# Reshaping a minibinder against a bacterial TlpA reductase

Our starting design is a 64-residue minibinder, an opening loop followed by three helices. The loop and the first two helices rest against the target, a bacterial TlpA family protein disulfide reductase. Nothing here is measured: structures and binding outcomes alike are computational predictions.

Target: MGVNDKAPDFSVVTDSGRRISRSDFGGRLLVLNFWATWCPPCLEEIPSLEELHKRLSAAGVVVLGISVDNDAEAYRRFLEQARVSFLTARDPEARIASRYGTFKFPETYLIDRHGRVREKIIGTADWTEPELFERVRRLSGET

Starting binder: RRYINEYPPTEEGLREFLEAFREIIDEYFRRLGEEWLRRLRNALRFFFPERVLRRIFRRRFGLR

Co-folded model of the target and the binder:
Amino acid sequence: MGVNDKAPDFSVVTDSGRRISRSDFGGRLLVLNFWATWCPPCLEEIPSLEELHKRLSAAGVVVLGISVDNDAEAYRRFLEQARVSFLTARDPEARIASRYGTFKFPETYLIDRHGRVREKIIGTADWTEPELFERVRRLSGET
Amino acid sequence: RRYINEYPPTEEGLREFLEAFREIIDEYFRRLGEEWLRRLRNALRFFFPERVLRRIFRRRFGLR
Repeated sequence: MGVNDKAPDFSVVTDSGRRISRSDFGGRLLVLNFWATWCPPCLEEIPSLEELHKRLSAAGVVVLGISVDNDAEAYRRFLEQARVSFLTARDPEARIASRYGTFKFPETYLIDRHGRVREKIIGTADWTEPELFERVRRLSGET
Repeated sequence: RRYINEYPPTEEGLREFLEAFREIIDEYFRRLGEEWLRRLRNALRFFFPERVLRRIFRRRFGLR
């Protein structure tokens, strides 16, 4: 899968019970983040991902965190305590991560309004760093 | 810093990993307690021998 290739399809039930698919984000920029609650480098970026979500959701940016956690109860307690407000869902068999070719965490895909992968960010990022933040905002505004 | 699979599967590699992420591990241990820390130790079994994990987590965190 290369840059500007169509992002693989997926379907997942969010932690609020809503079923969503990749196509549900058409017309918006999807920040698709693969993580786990036991992954310290993943946890390191949660505050900046939350800030990205808060600042850019009105501009058409959706942050979706797909966790590979196997323990549903511990995962739920983590989300409550960490107060994550962006969209989350569990994929304990890592089916979605496998389709994207993600086997190390965290990795994040920027998927444009037409469903194409514009960038893959490997490892921990600061999503409020000006250059990265502006890139996300700019991608969300493309026609 | 390195991805977890890039640390040697040894006691020294585990110590390096834990030190590289010391602040975030200590913060989440403080906030979420031993439950979270056991989950971290359990997940690390994919990368490090279990005997090494038990010894280091007991020494560093007091975890059984």

Binder helix 1 lays hydrophobic side chains across the target's Pro40, Pro41, Leu43 and Phe78. Helix 2 meets the target's loop at Thr37 and Trp38 and reaches the charged residues nearby. The opening loop lies against target Lys104, Phe105 and Ile122. Each round alters the running best, and substitutions carry forward only when they improve on it.

## Round 1: Tyr3→Phe/Ile24→Tyr

Tyr3→Phe/Ile24→Tyr ranks worse than the start. Phenylalanine lacks the hydroxyl that bonds to target Glu107, while tyrosine adds bulk where isoleucine fits against target Pro40, Leu43 and Glu44. The variant has no reliable placement, and we cannot separate the two effects.

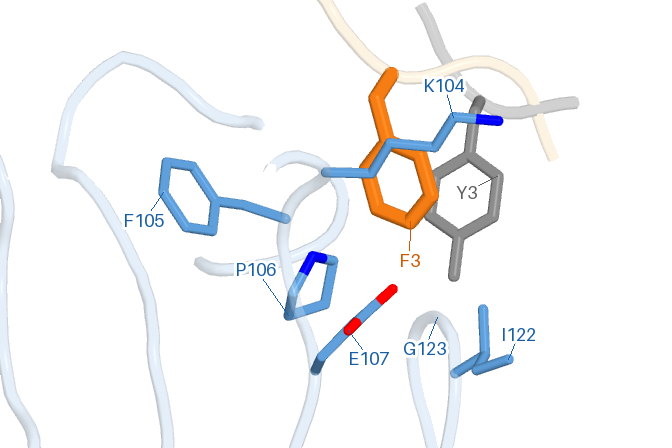
Tyr3→Phe, with the old side chain gray, the new one orange, and target residues including Lys104, Glu107 and Ile122 blue. Dashes in these pictures mark polar contacts in a single prediction; the text goes by what most predictions agree on, which may be fewer bonds.

## Round 2: Trp36→Thr/Arg39→His

Computed binding goes down with Trp36→Thr/Arg39→His. Both original helix 2 residues hydrogen-bond to target Thr37, and the arginine also pairs with target Asp69 and Asp71. Shorter side chains may miss these partners, though the new arrangement is uncertain.

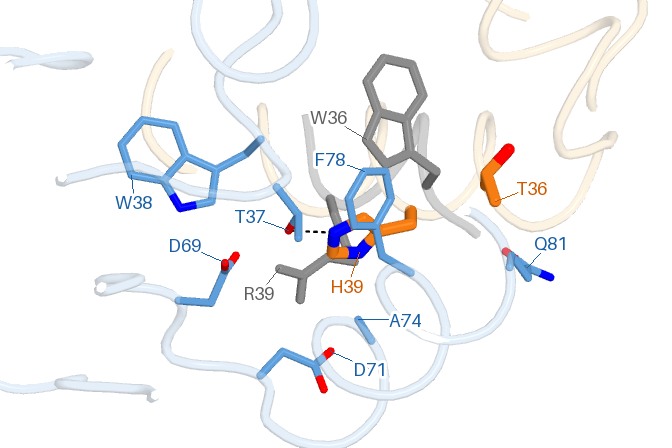
Trp36→Thr/Arg39→His near target Thr37, Asp69, Asp71 and Phe78.

## Round 3: Ile24→Met

Ile24→Met is less likely to bind, by the model, and its position on the target is unresolved. Compact, branched isoleucine may fit target Pro40 and Leu43 better than flexible methionine does.

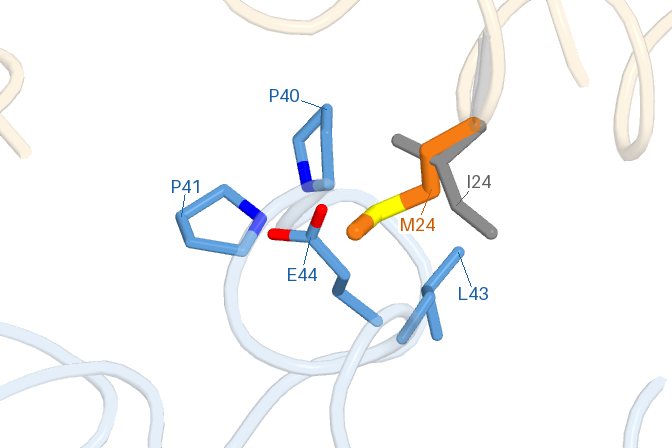
Ile24→Met, laid onto the earlier design's pose, beside target Pro40, Leu43 and Glu44.

## Round 4: Phe21→Leu

Phe21→Leu ranks worse. The original ring in helix 1 covers target Pro40 and Pro41, whereas the variant finds no dependable fit. Aromatic faces stack well on proline, which may be what leucine cannot replace.

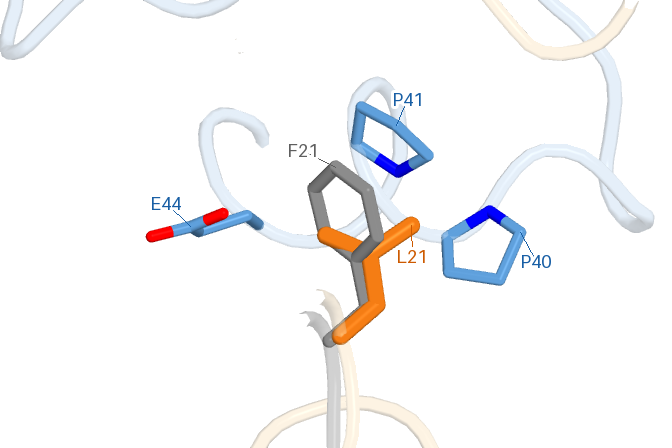
Phe21→Leu beside target Pro40, Pro41 and Glu44.

## Round 5: Glu6→Leu

With Glu6→Leu, computed binding goes down. This loop glutamate forms a salt bridge with target Lys104. Leucine offers no charge, a plausible cost, although the model cannot place the variant with confidence.

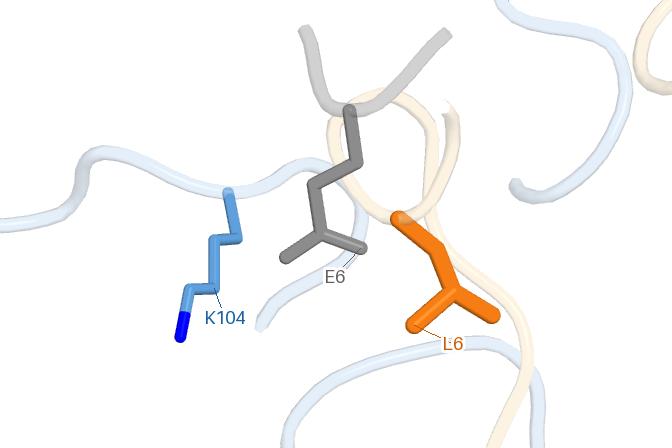
Glu6→Leu beside target Lys104.

## Round 6: Phe21→Tyr/Arg51→Glu

Phe21→Tyr/Arg51→Glu ranks better and becomes the running best. Tyrosine keeps a ring on target Pro40 and Pro41, while position 51, in helix 3, has no lasting target contact before or after. Binder Glu6 even loses its salt bridge. The contacts do not explain the gain, and neither substitution can claim it alone.

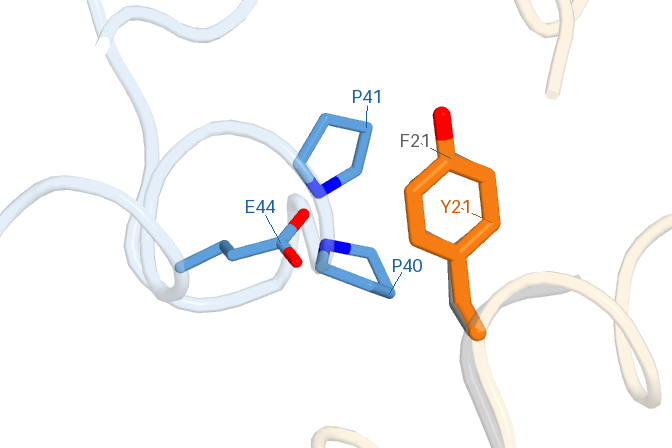
Phe21→Tyr beside target Pro40, Pro41 and Glu44.

## Round 7: Tyr3→Gln/Glu35→Asp

The model finds Tyr3→Gln/Glu35→Asp less likely to bind and leaves its docking unclear. Glutamine removes a ring from target Ile122, and aspartate shortens the acid that reaches target Arg77. Either could matter.

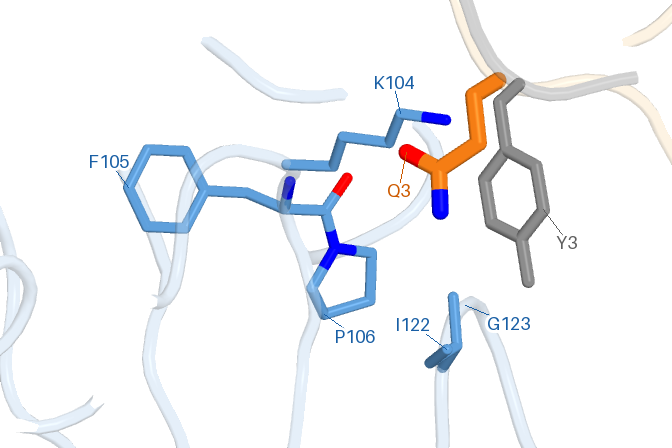
Tyr3→Gln near target Lys104, Phe105 and Ile122.

## Round 8: Arg31→Thr

Arg31→Thr ranks worse. The arginine only grazes target Gln81 and Ala82, and the variant cannot be reliably positioned, so contacts tell us little. Threonine's branching near the backbone may suit helix 1 poorly.

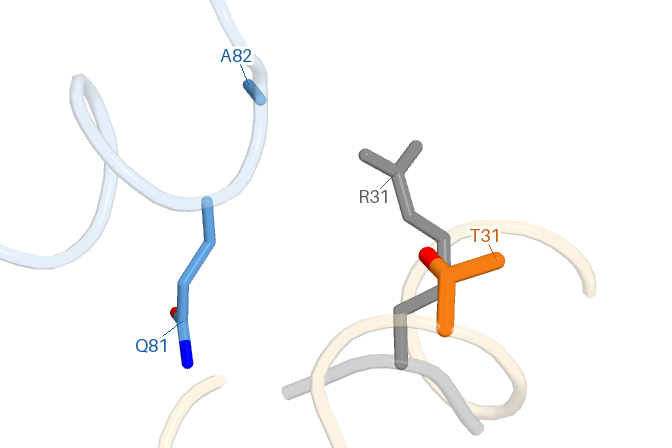
Arg31→Thr beside target Gln81 and Ala82.

## Round 9: Tyr3→Met/Trp36→Glu

Tyr3→Met/Trp36→Glu sends computed binding sharply down, and no trustworthy complex emerges. The binder gives up aromatic packing on target Ile122 and Leu43, along with tryptophan's hydrogen bond to the backbone of target Thr37. Glutamate cannot donate that bond, and its charge may sit badly beside leucine.

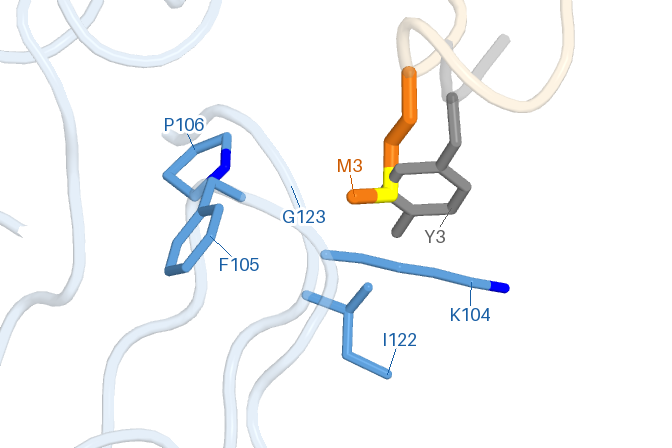
Tyr3→Met near target Lys104, Phe105 and Ile122.

## Round 10: Arg1→Asn/Tyr28→Leu

Arg1→Asn/Tyr28→Leu ranks far worse. It removes both the charge paired with target Glu44 and the ring spanning target Leu43 and Phe78. Both losses may contribute, but the resulting geometry is uncertain.

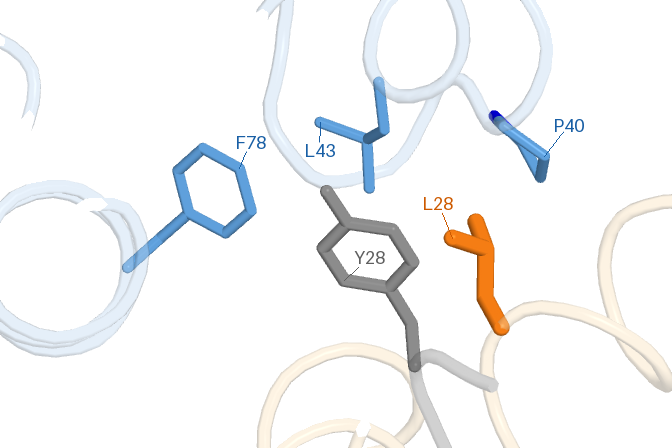
Tyr28→Leu near target Pro40, Leu43 and Phe78.

## Round 11: Arg39→Asn

Arg39→Asn sends computed binding sharply up, and we carry it forward. Going into this round, the arginine pairs with target Asp71 and leans on target Ala74, but also lies near the target's positive Arg77. Asparagine instead hydrogen-bonds to target Thr37. A short, neutral side chain probably relieves the repulsion. Meanwhile, binder Trp36 gains packing on target Phe78, and binder Glu6 recovers its salt bridge.

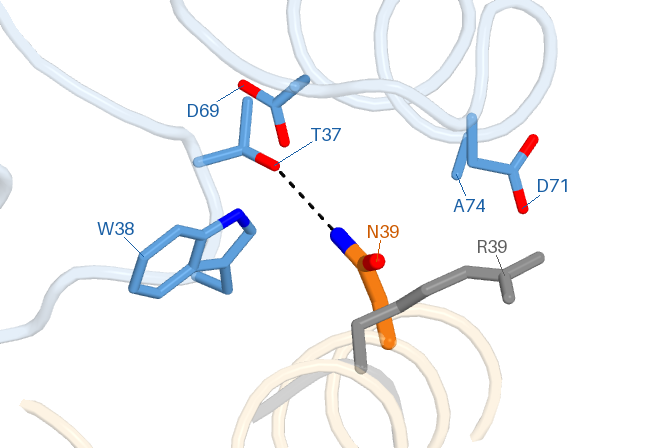
Arg39→Asn near target Thr37, Asp71 and Ala74.

## Round 12: Ile56→Glu

Ile56→Glu is far less likely to bind, by the model. Neither residue at this helix 3 position holds a target contact, so the interface offers no explanation. Perhaps the charge disturbs the binder's own fold.

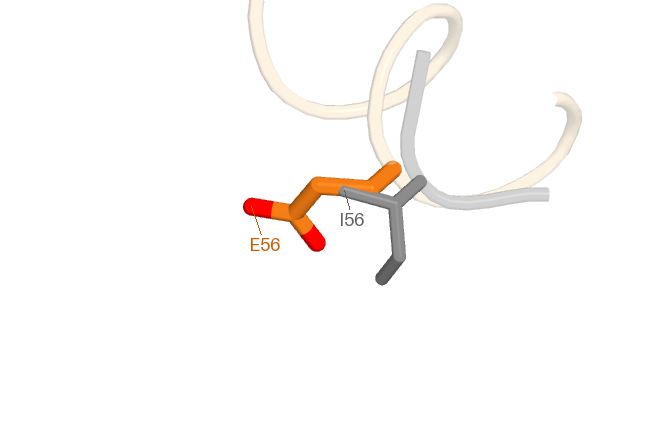
Ile56→Glu, with no target residue close enough to draw.

## Round 13: Glu35→Ser

Glu35→Ser ranks worse. Glutamate lies along target Arg77 and forms a salt bridge with it; serine manages only a hydrogen bond, probably a poorer match for that charge. New contacts appear elsewhere, but binder Arg1 and Glu6 lose their salt bridges, and binder Trp36 leaves target Phe78.

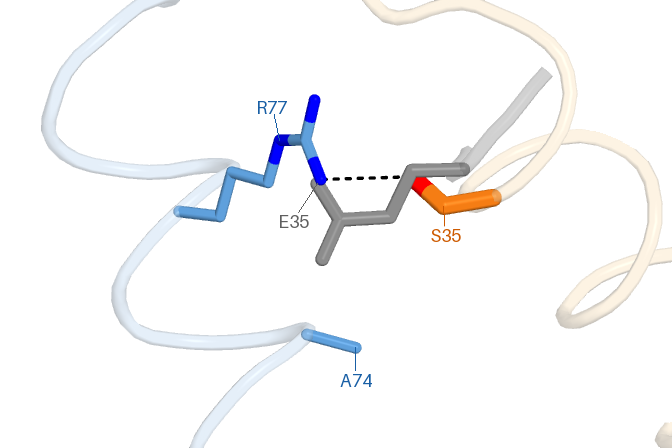
Glu35→Ser beside target Ala74 and Arg77.

## Round 14: Tyr28→Trp

Tyr28→Trp leaves computed binding about level, so tyrosine stays. The larger ring still covers target Leu43 and Phe78 and extends to Gln81 and Ala82. Losses may offset this: the salt bridges from binder Arg1 and Glu6 disappear, as does binder Trp36's contact with target Phe78.

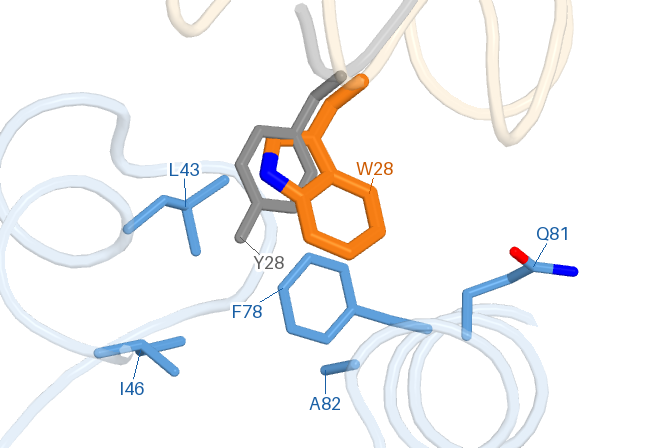
Tyr28→Trp among target Leu43, Phe78, Gln81 and Ala82.

## Round 15: Phe29→Tyr/Ile56→Glu

Computed binding goes down with Phe29→Tyr/Ile56→Glu. Neither position steadily touches the target, yet binder Asn39 loses its bond to target Thr37, and binder Phe47 now meets target Trp38. This suggests an indirect shift in how the binder sits.

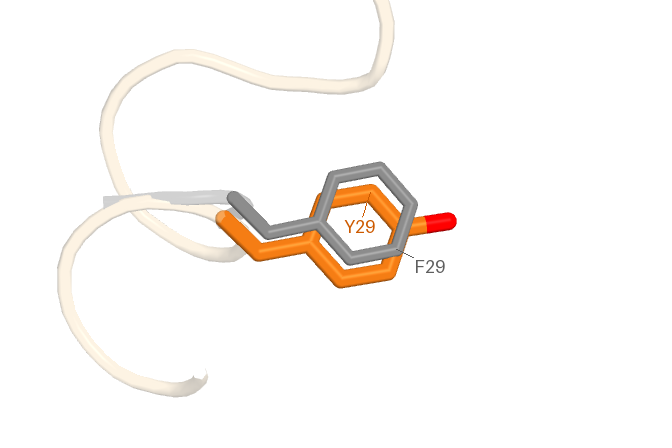
Phe29→Tyr, with no target residue near enough to show.

## Round 16: Leu32→Thr

Leu32→Thr ranks far worse. This helix 1 leucine nestles against target Phe78 and Gln81, whereas threonine merely brushes the glutamine. Binder Asn39 also loses its hydrogen bond. The site seems to need leucine's hydrophobic reach.

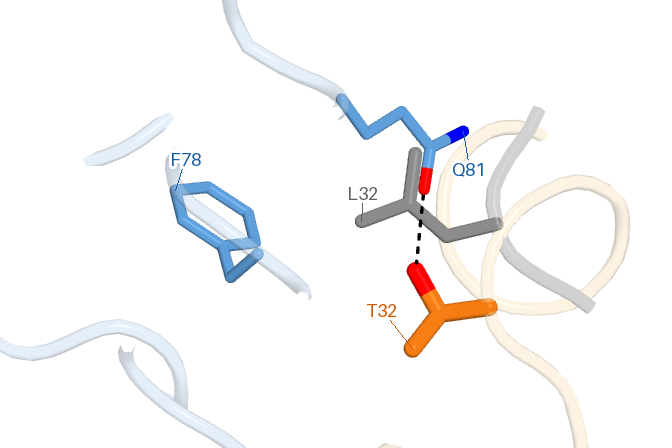
Leu32→Thr beside target Phe78 and Gln81.

## Round 17: Tyr3→Phe

Tyr3→Phe is more likely to bind, by the model, and joins the running best. Tyrosine touches target Lys104 and Ile122; phenylalanine keeps these and adds target Phe105 and Gly123. Without the hydroxyl, the ring may settle more closely. The decline in round 1 may therefore reflect Ile24→Tyr, or the different design it began from.

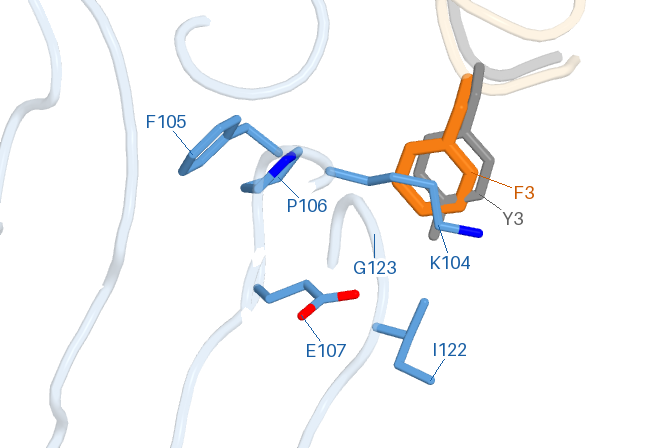
Tyr3→Phe among target Lys104, Phe105, Ile122 and Gly123.

## Round 18: Phe3→Arg/Tyr28→Val

With Phe3→Arg/Tyr28→Val, computed binding goes far down, and the model settles on no clear placement. Arginine would bring positive charge toward target Lys104, and valine is probably too small to span target Leu43 and Phe78. We cannot divide the cost between them.

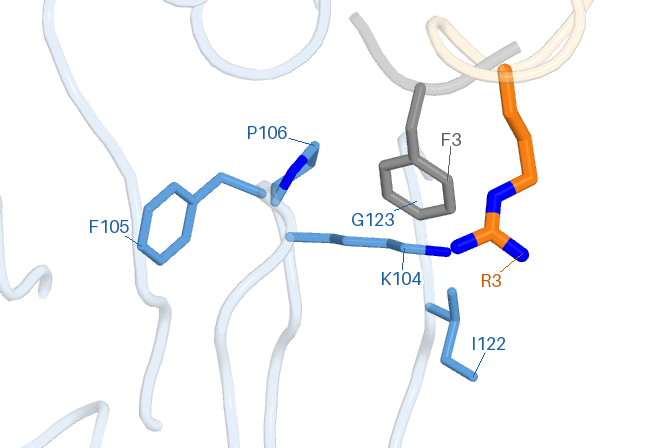
Phe3→Arg near target Lys104, Phe105 and Ile122.

## Round 19: Phe3→Tyr/Leu32→Tyr

Phe3→Tyr/Leu32→Tyr ranks far worse. Binder Tyr3 hydrogen-bonds to target Glu107 but loses packing on target Gly123, while binder Tyr32 retains leucine's partners, target Phe78 and Gln81. Undoing round 17 probably contributes, and the larger residue at 32 may fit awkwardly, but the contacts hardly explain so large a drop.

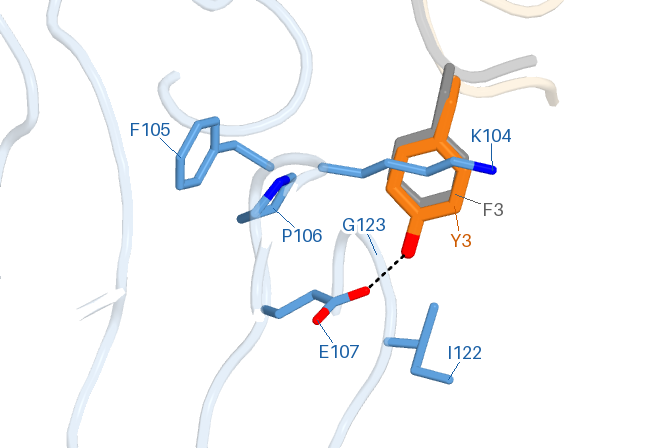
Phe3→Tyr near target Lys104, Phe105, Glu107 and Ile122.

## The overall best: Tyr3→Phe/Phe21→Tyr/Arg39→Asn/Arg51→Glu

The round 17 design ranks far better than the start, and its interface is confidently predicted.

Final binder: RRFINEYPPTEEGLREFLEAYREIIDEYFRRLGEEWLRNLRNALRFFFPEEVLRRIFRRRFGLR

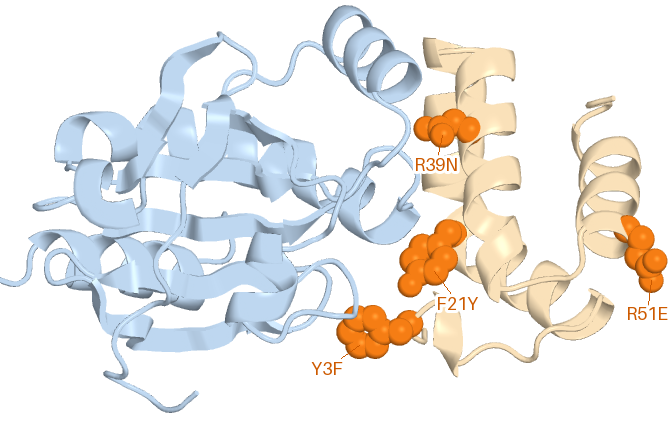
The final complex, with the target pale blue, the binder pale orange, and the side chains changed from the start as orange spheres.

## What this target wants from a binder

The predictions favor a hydrophobic face over the target's Pro40, Pro41, Leu43 and Phe78. On the binder, that means aromatic rings at 21 and 28, isoleucine at 24 and leucine at 32, supported by Phe17, Ile25 and Leu40. Binder Trp36 supplies both packing and a hydrogen bond, though it is never changed alone. In the opening loop, phenylalanine at 3 best suits the patch around target Phe105 and Ile122.

Around that face, the model prefers neutral asparagine at 39 for target Thr37, and glutamates at 6 and 35 for target Lys104 and Arg77. Binder Arg1 remains paired with target Glu44.

The predictions argue against shrinking or charging the hydrophobic anchors, placing positive charge near target Arg77, and putting an acid at binder position 56, even though it lies outside the interface.